Minibinder against an outer membrane beta-barrel protein from Psychroflexus montanilacus

The target was an outer membrane beta-barrel protein from Psychroflexus montanilacus; the sequence used may be one domain of it. Proteins of this class sit in the bacterial outer membrane as a beta sheet rolled into a closed barrel.

Target sequence: MKKLILGISLLISTAISAQVSQGKWLVGGNASFSYTESKSGSTNPYKSIIIDLAPNVGYFVIDQLALGAKVNYRRNQSESNDSDDTFESLNISPFARYYIFESDKMLNPFLESSYRFGVFESDNTQDFSIGGGLAIFVNQNVAYEITLNYVDTRLKNFENNTIQFQGLMLGLGIQIHL

The binder was a 72-residue minibinder made of two helices joined by an acidic loop.

Starting binder sequence: DERERKEEELASQGGSLISNIAELIELALEVDAMDDDDDDDDDEAELRQQVQQLIAKIAVQAIQLMALMMSL

The two are predicted to dock like this:
């Protein structure tokens, strides 16, 4: 165990290349949140709270551009009239992320897009996400991030109908650039 | 009612979180503005420490916000 901890520390210390160079790995996670309120039909108000925890792995295929995948654990709490519903899902989201700067600055804005789909056959929820964030590098390998993503969610029911809703998700996370 | 009170508290905690995020961005920009000056090493280290302290504060706020959201 001590040798493993020393080995990890040494690898981190020797990583002196640019933060977003081609060939780097992006390993981390993001916790995001949404609060949505709707007055659908005027007589049946609807409230929705979403919490999403998404570890990810990405790879910089060219400078500044990472491609990868997230695994999302999402909890949706909804409330209308006399009903409180909680839905949980586990999903996979391929993503692309483009960092605006190549420099070693502490602050590096990025753009991100992803598509979330279910890993279980009974999950018929899909969404598309587009937005961006700010990476705050505390050293050359570790960045904290703040994200804001527009999410367009589609639910297909069994009767050929598609239910669609949109929202904003604010996220906070940490990424390790290896 | 109790739900409405918690929703008001959620909005208050969300506002505080956003304010601290804005401060974090300002600190990070200040660190980036402190380039190759000879006598800035101590000042830059102090700012970087403030950045890490604020990140820790924001992380605690996010956990508290999630706990409040789950209690609704």
């Amino acid at each position: 165990m001590k040798k493993l901890i020393l080995g990890i520390s040494l690898l981190i210390s020797t990583a002196i290349s640019a933060q977003v160079s081609q060939g780097k790995w992006l390993v981390g996670g993001n916790a995001s949140f949404s609060y949505t309120e709707s007055k659908s039909g005027s007589t049946n108000p609807y409230k929705s709270i979403i919490i999403d925890l998404a570890p990810n792995v990405g790879y910089f295929v060219i400078d500044q551009l990472a491609l990868g995948a997230k695994v999302n654990y999402r909890r949706n709490q909804s409330e209308s009239n006399d009903s409180d519903d909680t839905f949980e899902s586990l999903n996979i989201s391929p993503f692309a992320r483009y960092y605006i700067f190549e420099s070693d600055k502490m602050l590096n804005p990025f753009l991100e897009s992803s598509y979330r789909f279910g890993v279980f056959e009974s999950d018929n929820t899909q969404d598309f996400s587009i937005g961006g964030g700010l990476a705050i590098f505390v050293n050359q390998n570790v960045a904290y991030e703040i994200t804001l993503n527009y999410v367009d969610t589609r639910l297909k029911n069994f009767e050929n109908n598609t239910i669609q809703f949109q929202g904003l998700m604010l996220g906070l996370g940490i990424q390790i650039h290896l | 009612d109790e739900r409405e009170r918690k929703e008001e508290e959620l909005a208050s905690q969300g506002g505080s979180l956003i304010s601290n995020i804005a401060e974090l961005i300002e600190l990070a920009l200040e660190v980036d503005a402190m380039d190759d000056d000879d006598d800035d090493d101590d000042d830059e280290a102090e700012l970087r420490q403030q950045v890490q302290q604020l990140i820790a504060k924001i992380a605690v706020q996010a956990i508290q916000l999630m706990a409040l959201m789950m209690s609704l």

The site was mostly the greasy face of several strands, with Phe33, Ile49, Ile51, Leu107, Leu134, Ile136, Val138, Tyr144, Ile146 and Leu172 of the target exposed to the binder. Target Lys47, Arg75, Gln77 and Glu79 gave it a polar edge, and Lys105 and Met106 lay in a loop. In the starting design, helix 1 placed binder Leu17, Ile21, Leu24, Ile25, Ala28 and Leu29 along the strands, while Arg3 and Glu7 paired with target Glu79 and Lys47. Helix 2 added Ile55, Met66, Met69 and Met70, among others. All structures and changes in binding described here are a computer model's predictions; none was observed in an experiment.

The first mutant was I25T/L29A, in helix 1. In the starting design, Ile25 packed against target Leu134 and Leu29 against target Leu107. The double mutation was predicted to weaken binding, so the starting design remained the running best. Thr25 kept its contact with Leu134, but Ala29 only grazed Leu107. The likely reason is lost greasy surface, though the pair does not show which mutation cost more.

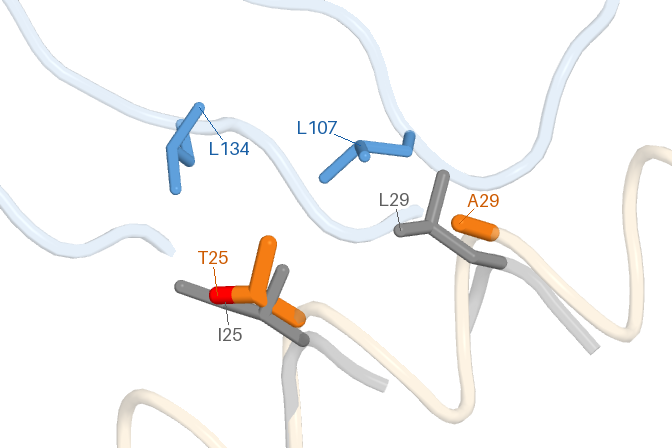
Close-up of I25T/L29A with target Leu107 and Leu134; the old side chains are gray, the new ones orange and the target's residues blue. Here and below, any dashes link polar atoms that lie close in one sampled model; the text follows the consensus of the predictions, so the two can differ.

Next came A59H, in helix 2, where Ala59 had no steady contact with the target. Predicted binding was essentially unchanged, and the mutation was not carried forward. His59 did pack against target Tyr144, a plausible pairing of two aromatic rings, but the contacts do not explain why this brought no gain.

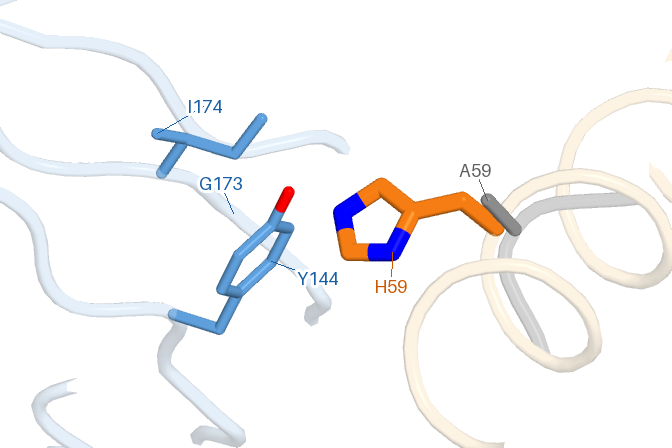
Close-up of A59H with target Tyr144, Gly173 and Ile174.

The A28L/D32Q mutant changed two neighbors on helix 1. Ala28 packed against target Met106 and Leu107. Asp32 lay against Lys105 and Met106, and its side chain hydrogen-bonded to the backbone of Met106 and Leu107. Predicted binding was greatly reduced, and the running best stayed as it was. The model no longer placed the binder dependably, so there were no new contacts to read. One likely factor is charge: glutamine lacks the negative charge that suits Asp32 to a spot beside a lysine. The larger Leu28 may also have been hard to fit.

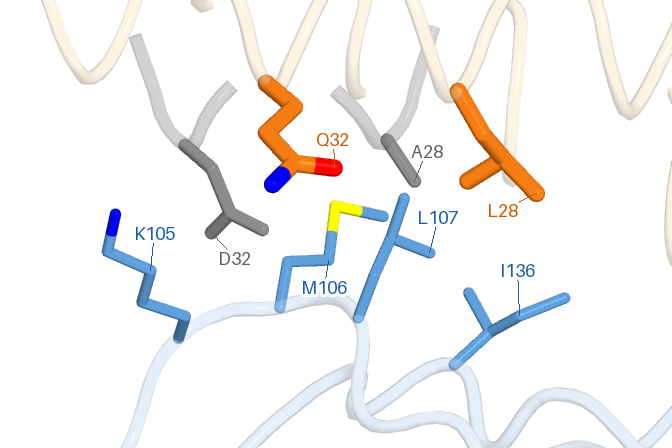
Close-up of A28L/D32Q with target Lys105, Met106, Leu107 and Ile136.

I21W/A28V enlarged two helix 1 side chains. Ile21 packed against target Ile146, and Ala28 touched Met106 and Leu107 as before. The mutant was predicted to destabilize the complex severely, and it was dropped. With no reliable placement of the binder, the contacts could not be compared; added bulk on a closely packed helix face is a reasonable suspect, but the two positions cannot be separated.

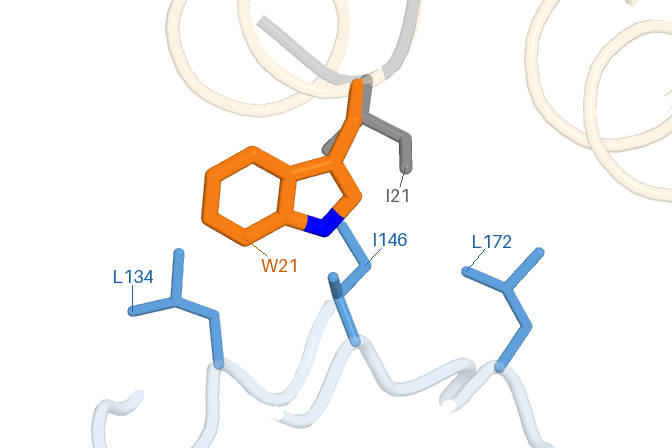
Close-up of I21W, laid onto the earlier design's pose, with target Leu134, Ile146 and Leu172.

The I55P/L72H mutant altered helix 2 and the binder's last residue. Ile55 packed against target Tyr144, while the backbone of Leu72 hydrogen-bonded to target Gln77. A large loss of predicted binding followed, leaving the starting design as the running best. The modelled interface could not be trusted. Proline inside a helix usually breaks or bends it, so I55P probably did much of the harm, although L72H was never tried alone.

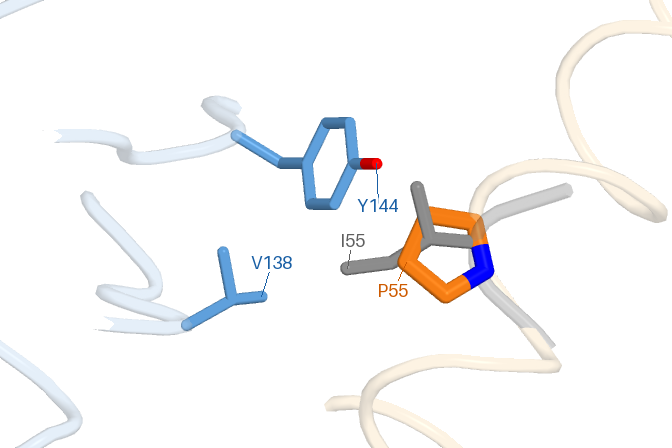
Close-up of I55P with target Val138 and Tyr144.

L24K/R48P touched both helices. Leu24 packed against target Ile136 and Arg48 against target Met106. Predicted binding again fell sharply, and neither mutation was kept. The model gave no clear view of the new side chains. Both changes look unfavorable on general grounds, a charge set against a greasy strand and a proline in a helix, and the result does not divide the blame.

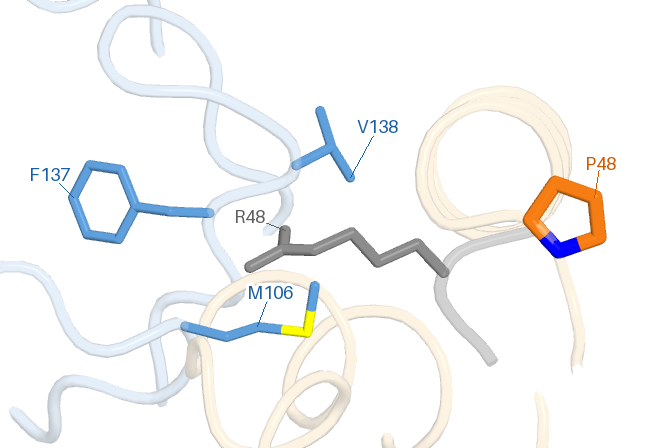
Close-up of R48P, laid onto the earlier design's pose, with target Met106, Phe137 and Val138.

I58V/A59H brought back the histidine together with a trimmed neighbor. In the starting design, Ile58 made only light contact with target Leu172, and Ala59 had no steady partner. This mutant was predicted to strengthen binding by a large margin and became the new running best. Val58 now packed against Leu172, as did the unchanged Ala62, and His59 both packed against and hydrogen-bonded to Tyr144. Because A59H alone had made no difference, the gain seems to need I58V, either by itself or in combination; the smaller valine may let helix 2 sit closer.

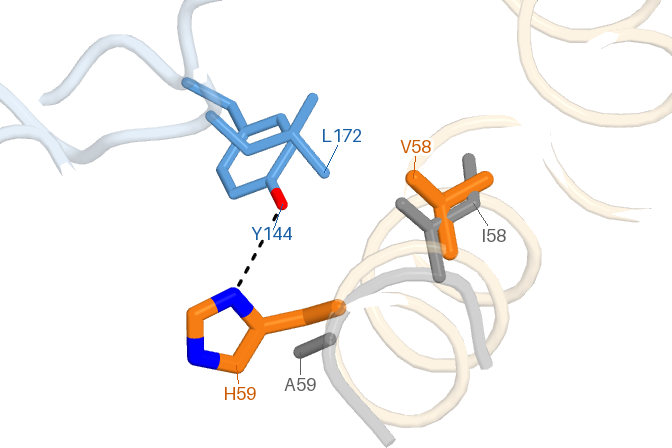
Close-up of I58V/A59H with target Tyr144 and Leu172.

On this new background, A28L/M69Q was tried. Ala28 still packed against target Met106 and Leu107, and Met69 packed against target Phe33 and Ile49. The complex was predicted to be strongly destabilized, so the running best kept Ala28 and Met69. No dependable interface was modelled. Glutamine is a polar replacement for a residue surrounded by greasy ones, which may account for part of the loss, with Leu28 as the other candidate.

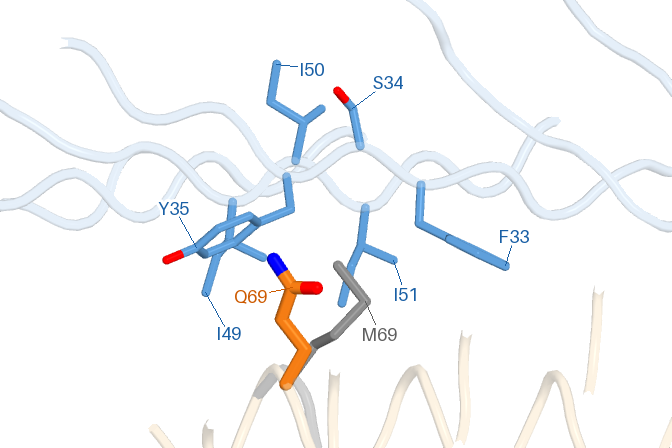
Close-up of M69Q, laid onto the earlier design's pose, with target Phe33, Ser34, Tyr35, Ile49, Ile50 and Ile51.

L17Y was a single mutation in helix 1, at a residue that only lightly touched target Phe33 and Leu172. Predicted binding was much reduced, and Leu17 was retained. Tyr17 brushed the same two residues and Leu170, but the hydrogen bond between His59 and target Tyr144 disappeared. The larger, partly polar side chain may have shifted the helices slightly; the direct contacts at position 17 do not explain so large a drop.

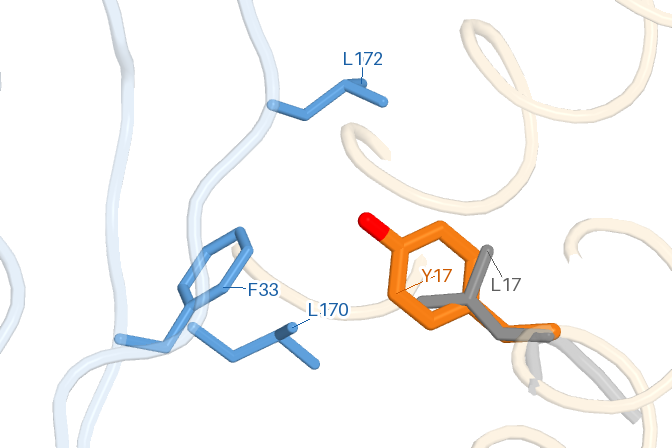
Close-up of L17Y with target Phe33, Leu170 and Leu172.

A28I/L72F paired another helix 1 change with one at the end of the chain. Ala28 had its usual contacts with Met106 and Leu107, and Leu72 now packed against target Ile49. The mutant was predicted to weaken binding greatly and was not adopted. Its binding pose was too uncertain to give contacts. Both new side chains are greasy, so polarity is not the problem; excess size is the simpler guess, at one position or both.

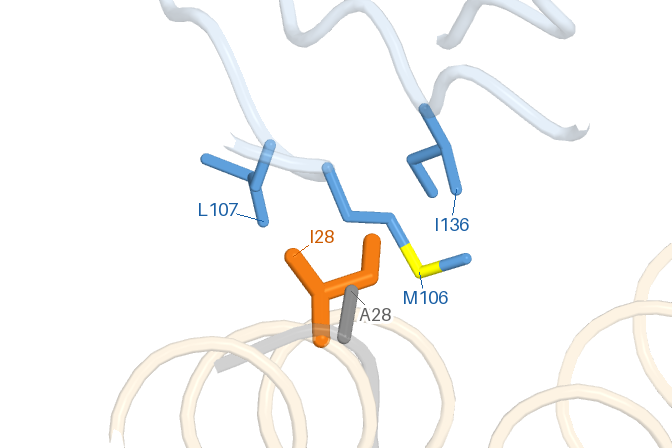
Close-up of A28I, laid onto the earlier design's pose, with target Met106, Leu107 and Ile136.

With L24Y/A28F, two aromatic residues entered helix 1. Leu24 packed against target Ile136, and Ala28 against Met106 and Leu107. The predicted effect was a severe loss of binding, and the running best did not change. The model again failed to commit to one arrangement. Two large rings on adjacent turns probably need more room than this face offers.

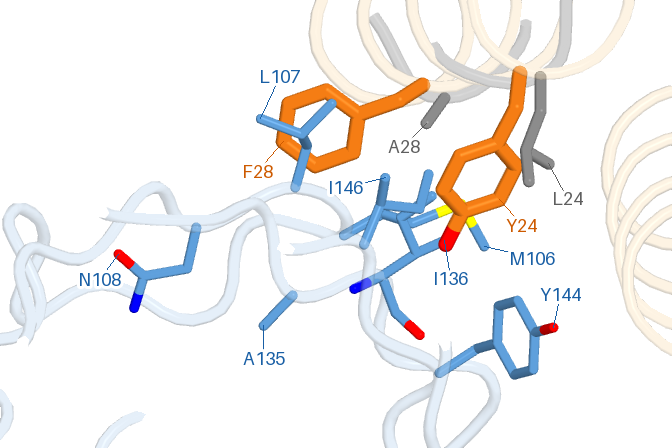
Close-up of L24Y/A28F, laid onto the earlier design's pose, with target Met106, Leu107, Asn108, Ala135, Ile136, Tyr144 and Ile146.

A62L enlarged a helix 2 residue that already packed against target Leu172. Predicted binding was improved, and the mutant became the running best. Leu62 reached both Phe33 and Leu172, and binder Leu17 now packed firmly against the same pair. The extra greasy surface probably filled space between the helices and the strands. Charges at the edge moved a little as well: Arg3 was no longer close to target Lys47, but Glu7 came near Glu79, a like charge.

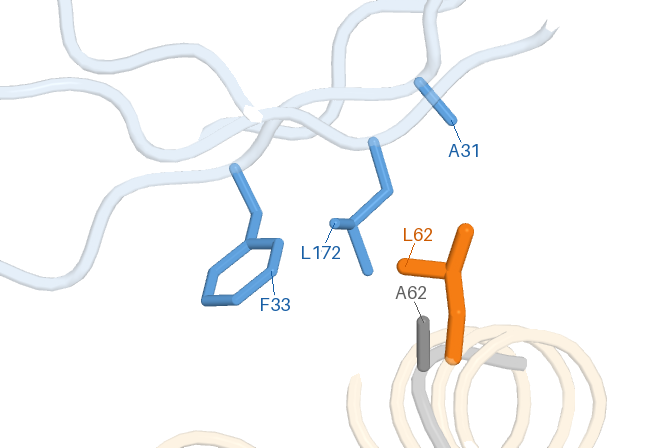
Close-up of A62L with target Ala31, Phe33 and Leu172.

L17I/M69Y followed. Leu17 packed against target Phe33 and Leu172, and Met69 against Phe33, Ile49 and Ile51. Predicted binding dropped steeply, so both original residues stayed. Ile17 had no steady contact, and Tyr69 kept only Ile49. The salt bridge from Arg3 to Glu79 and the hydrogen bond from His59 to Tyr144 were also lost. Isoleucine is as greasy as leucine, so side-chain shape may matter at position 17, but the two mutations were not separated.

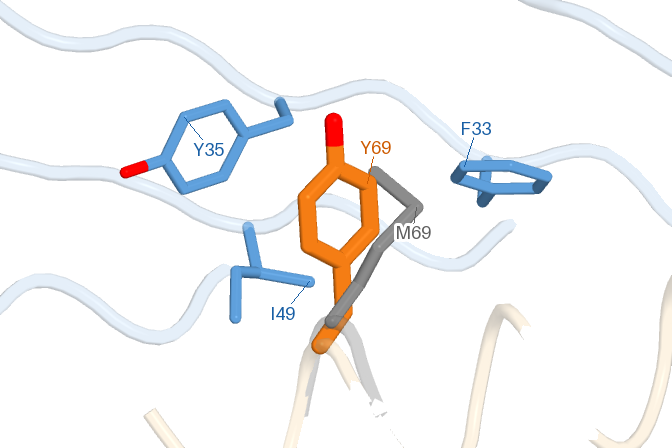
Close-up of M69Y, with the old binder laid onto the new pose, and target Phe33, Tyr35 and Ile49.

L62W/M70L tested a still larger residue at position 62. Leu62 packed against target Phe33 and Leu172, and Met70 against Ile51. The result was a large predicted weakening, and Leu62 and Met70 were kept. Trp62 touched more of the target, from Ala31 to Phe33 and from Leu170 to Leu172, while Leu70 held on to Ile51. Yet Leu17 lost both its partners and Ile21 lost Leu172, which suggests that the bulky ring pushed helix 1 away.

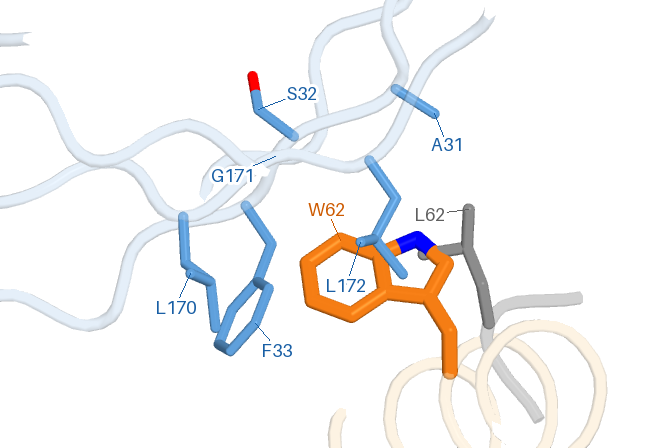
Close-up of L62W with target Ala31, Ser32, Phe33, Leu170, Gly171 and Leu172.

I18T/L29F returned to helix 1. Ile18 made only slight contact with target Leu170, and Leu29 packed against Leu107. The mutant was predicted to destabilize the complex strongly, and it was set aside. Phe29 still packed against Leu107, but Thr18 touched nothing steadily, Leu17 lost Phe33 and Leu172, and His59 exchanged its hydrogen bond with Tyr144 for packing on Ile174. The binder appears to have shifted, perhaps to accommodate the larger ring, though I18T could also have contributed.

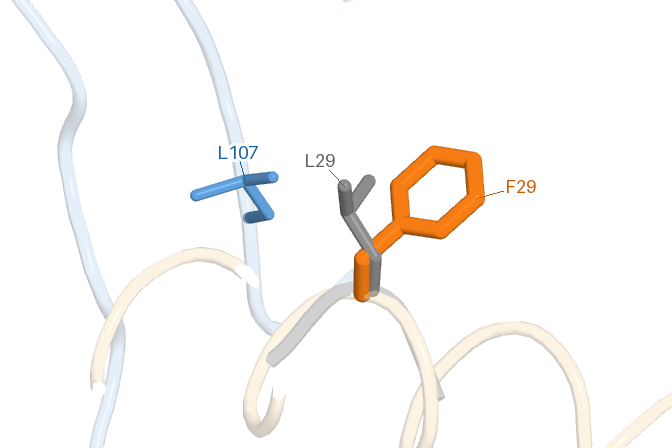
Close-up of L29F with target Leu107.

D35A changed the acidic loop, where Asp35 had no steady target contact. Predicted binding was about the same, and the mutation was not carried forward. Ala35 made no contact either, while neighboring Asp36 formed a salt bridge with target Lys105. A residue that faces away from the target would be expected to matter little; the new salt bridge brought no visible benefit.

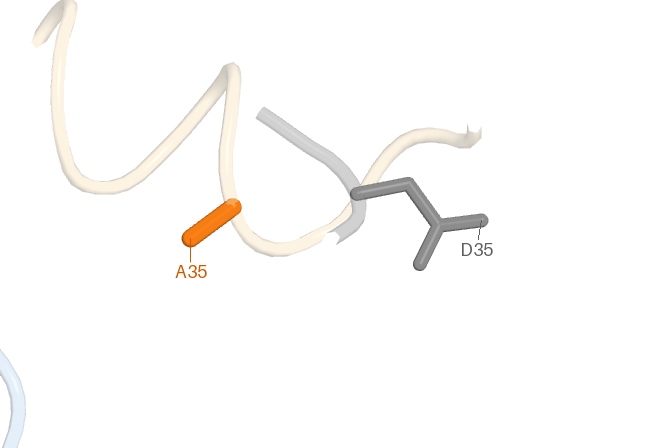
Close-up of D35A, with no target residue close enough to be drawn.

L24I exchanged one greasy residue for another of the same size. Leu24 packed against target Ile136. Predicted binding was greatly reduced, and the leucine remained. Ile24 still packed against Ile136, but Leu17 lost Phe33, Ala28 lost Ile136, and the hydrogen bond from His59 to Tyr144 was gone. Since size and polarity barely changed, the branched shape of isoleucine is the likely cause.

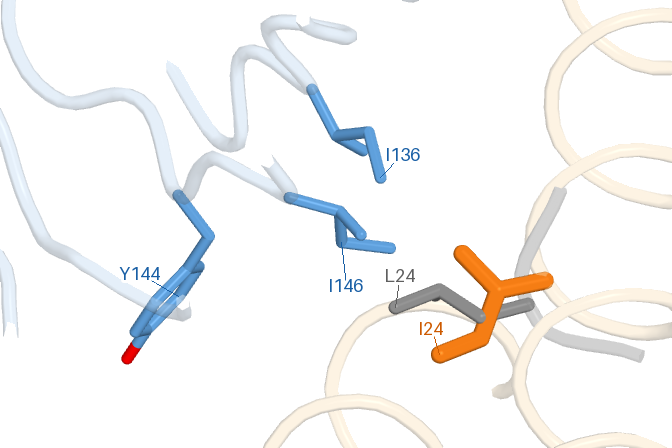
Close-up of L24I with target Ile136, Tyr144 and Ile146.

The overall best design was therefore the starting binder carrying I58V/A59H/A62L, and its predicted binding was much stronger than that of the start.

Final binder sequence: DERERKEEELASQGGSLISNIAELIELALEVDAMDDDDDDDDDEAELRQQVQQLIAKVHVQLIQLMALMMSL

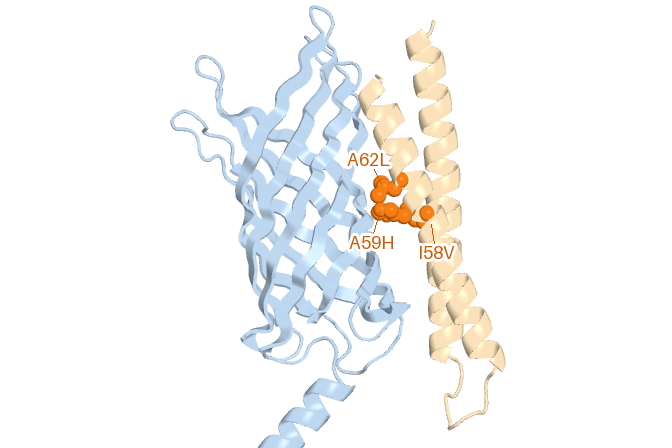
The whole final complex, with the target pale blue, the binder pale orange and the side chains that differ from the start shown as orange spheres.

Taken together, the predictions favor a binder that lays two well-fitted greasy helix faces across these strands. On helix 1, leucine is favored at position 24, where isoleucine alone was costly, and at position 17, where tyrosine alone was. Position 28 is best left as a small alanine: valine, isoleucine, leucine and phenylalanine all came with large predicted losses, though always alongside another mutation. Leucine at 29 also looks well sized, since both a smaller and a larger residue appeared in weaker mutants, again with partners. Asp32 suits the Lys105 and Met106 loop, and Arg3 and Glu7 match the charges of Glu79 and Lys47, although those two were never varied.

On helix 2, the predictions favor leucine at 62, enough to fill the space by Phe33 and Leu172 where tryptophan may be too much. Valine at 58 with histidine at 59 is favored as a pair against Leu172 and Tyr144; histidine alone was not enough. Methionine at 69 suits Phe33, Ile49 and Ile51 better than the glutamine or tyrosine mutants did, with the same caution about partners. What to avoid is proline within the helices, polar or charged side chains facing the greasy strands, and bulk that gains contacts locally while pushing the other helix off the target. The loop at position 35 appears tolerant, and offers little to gain.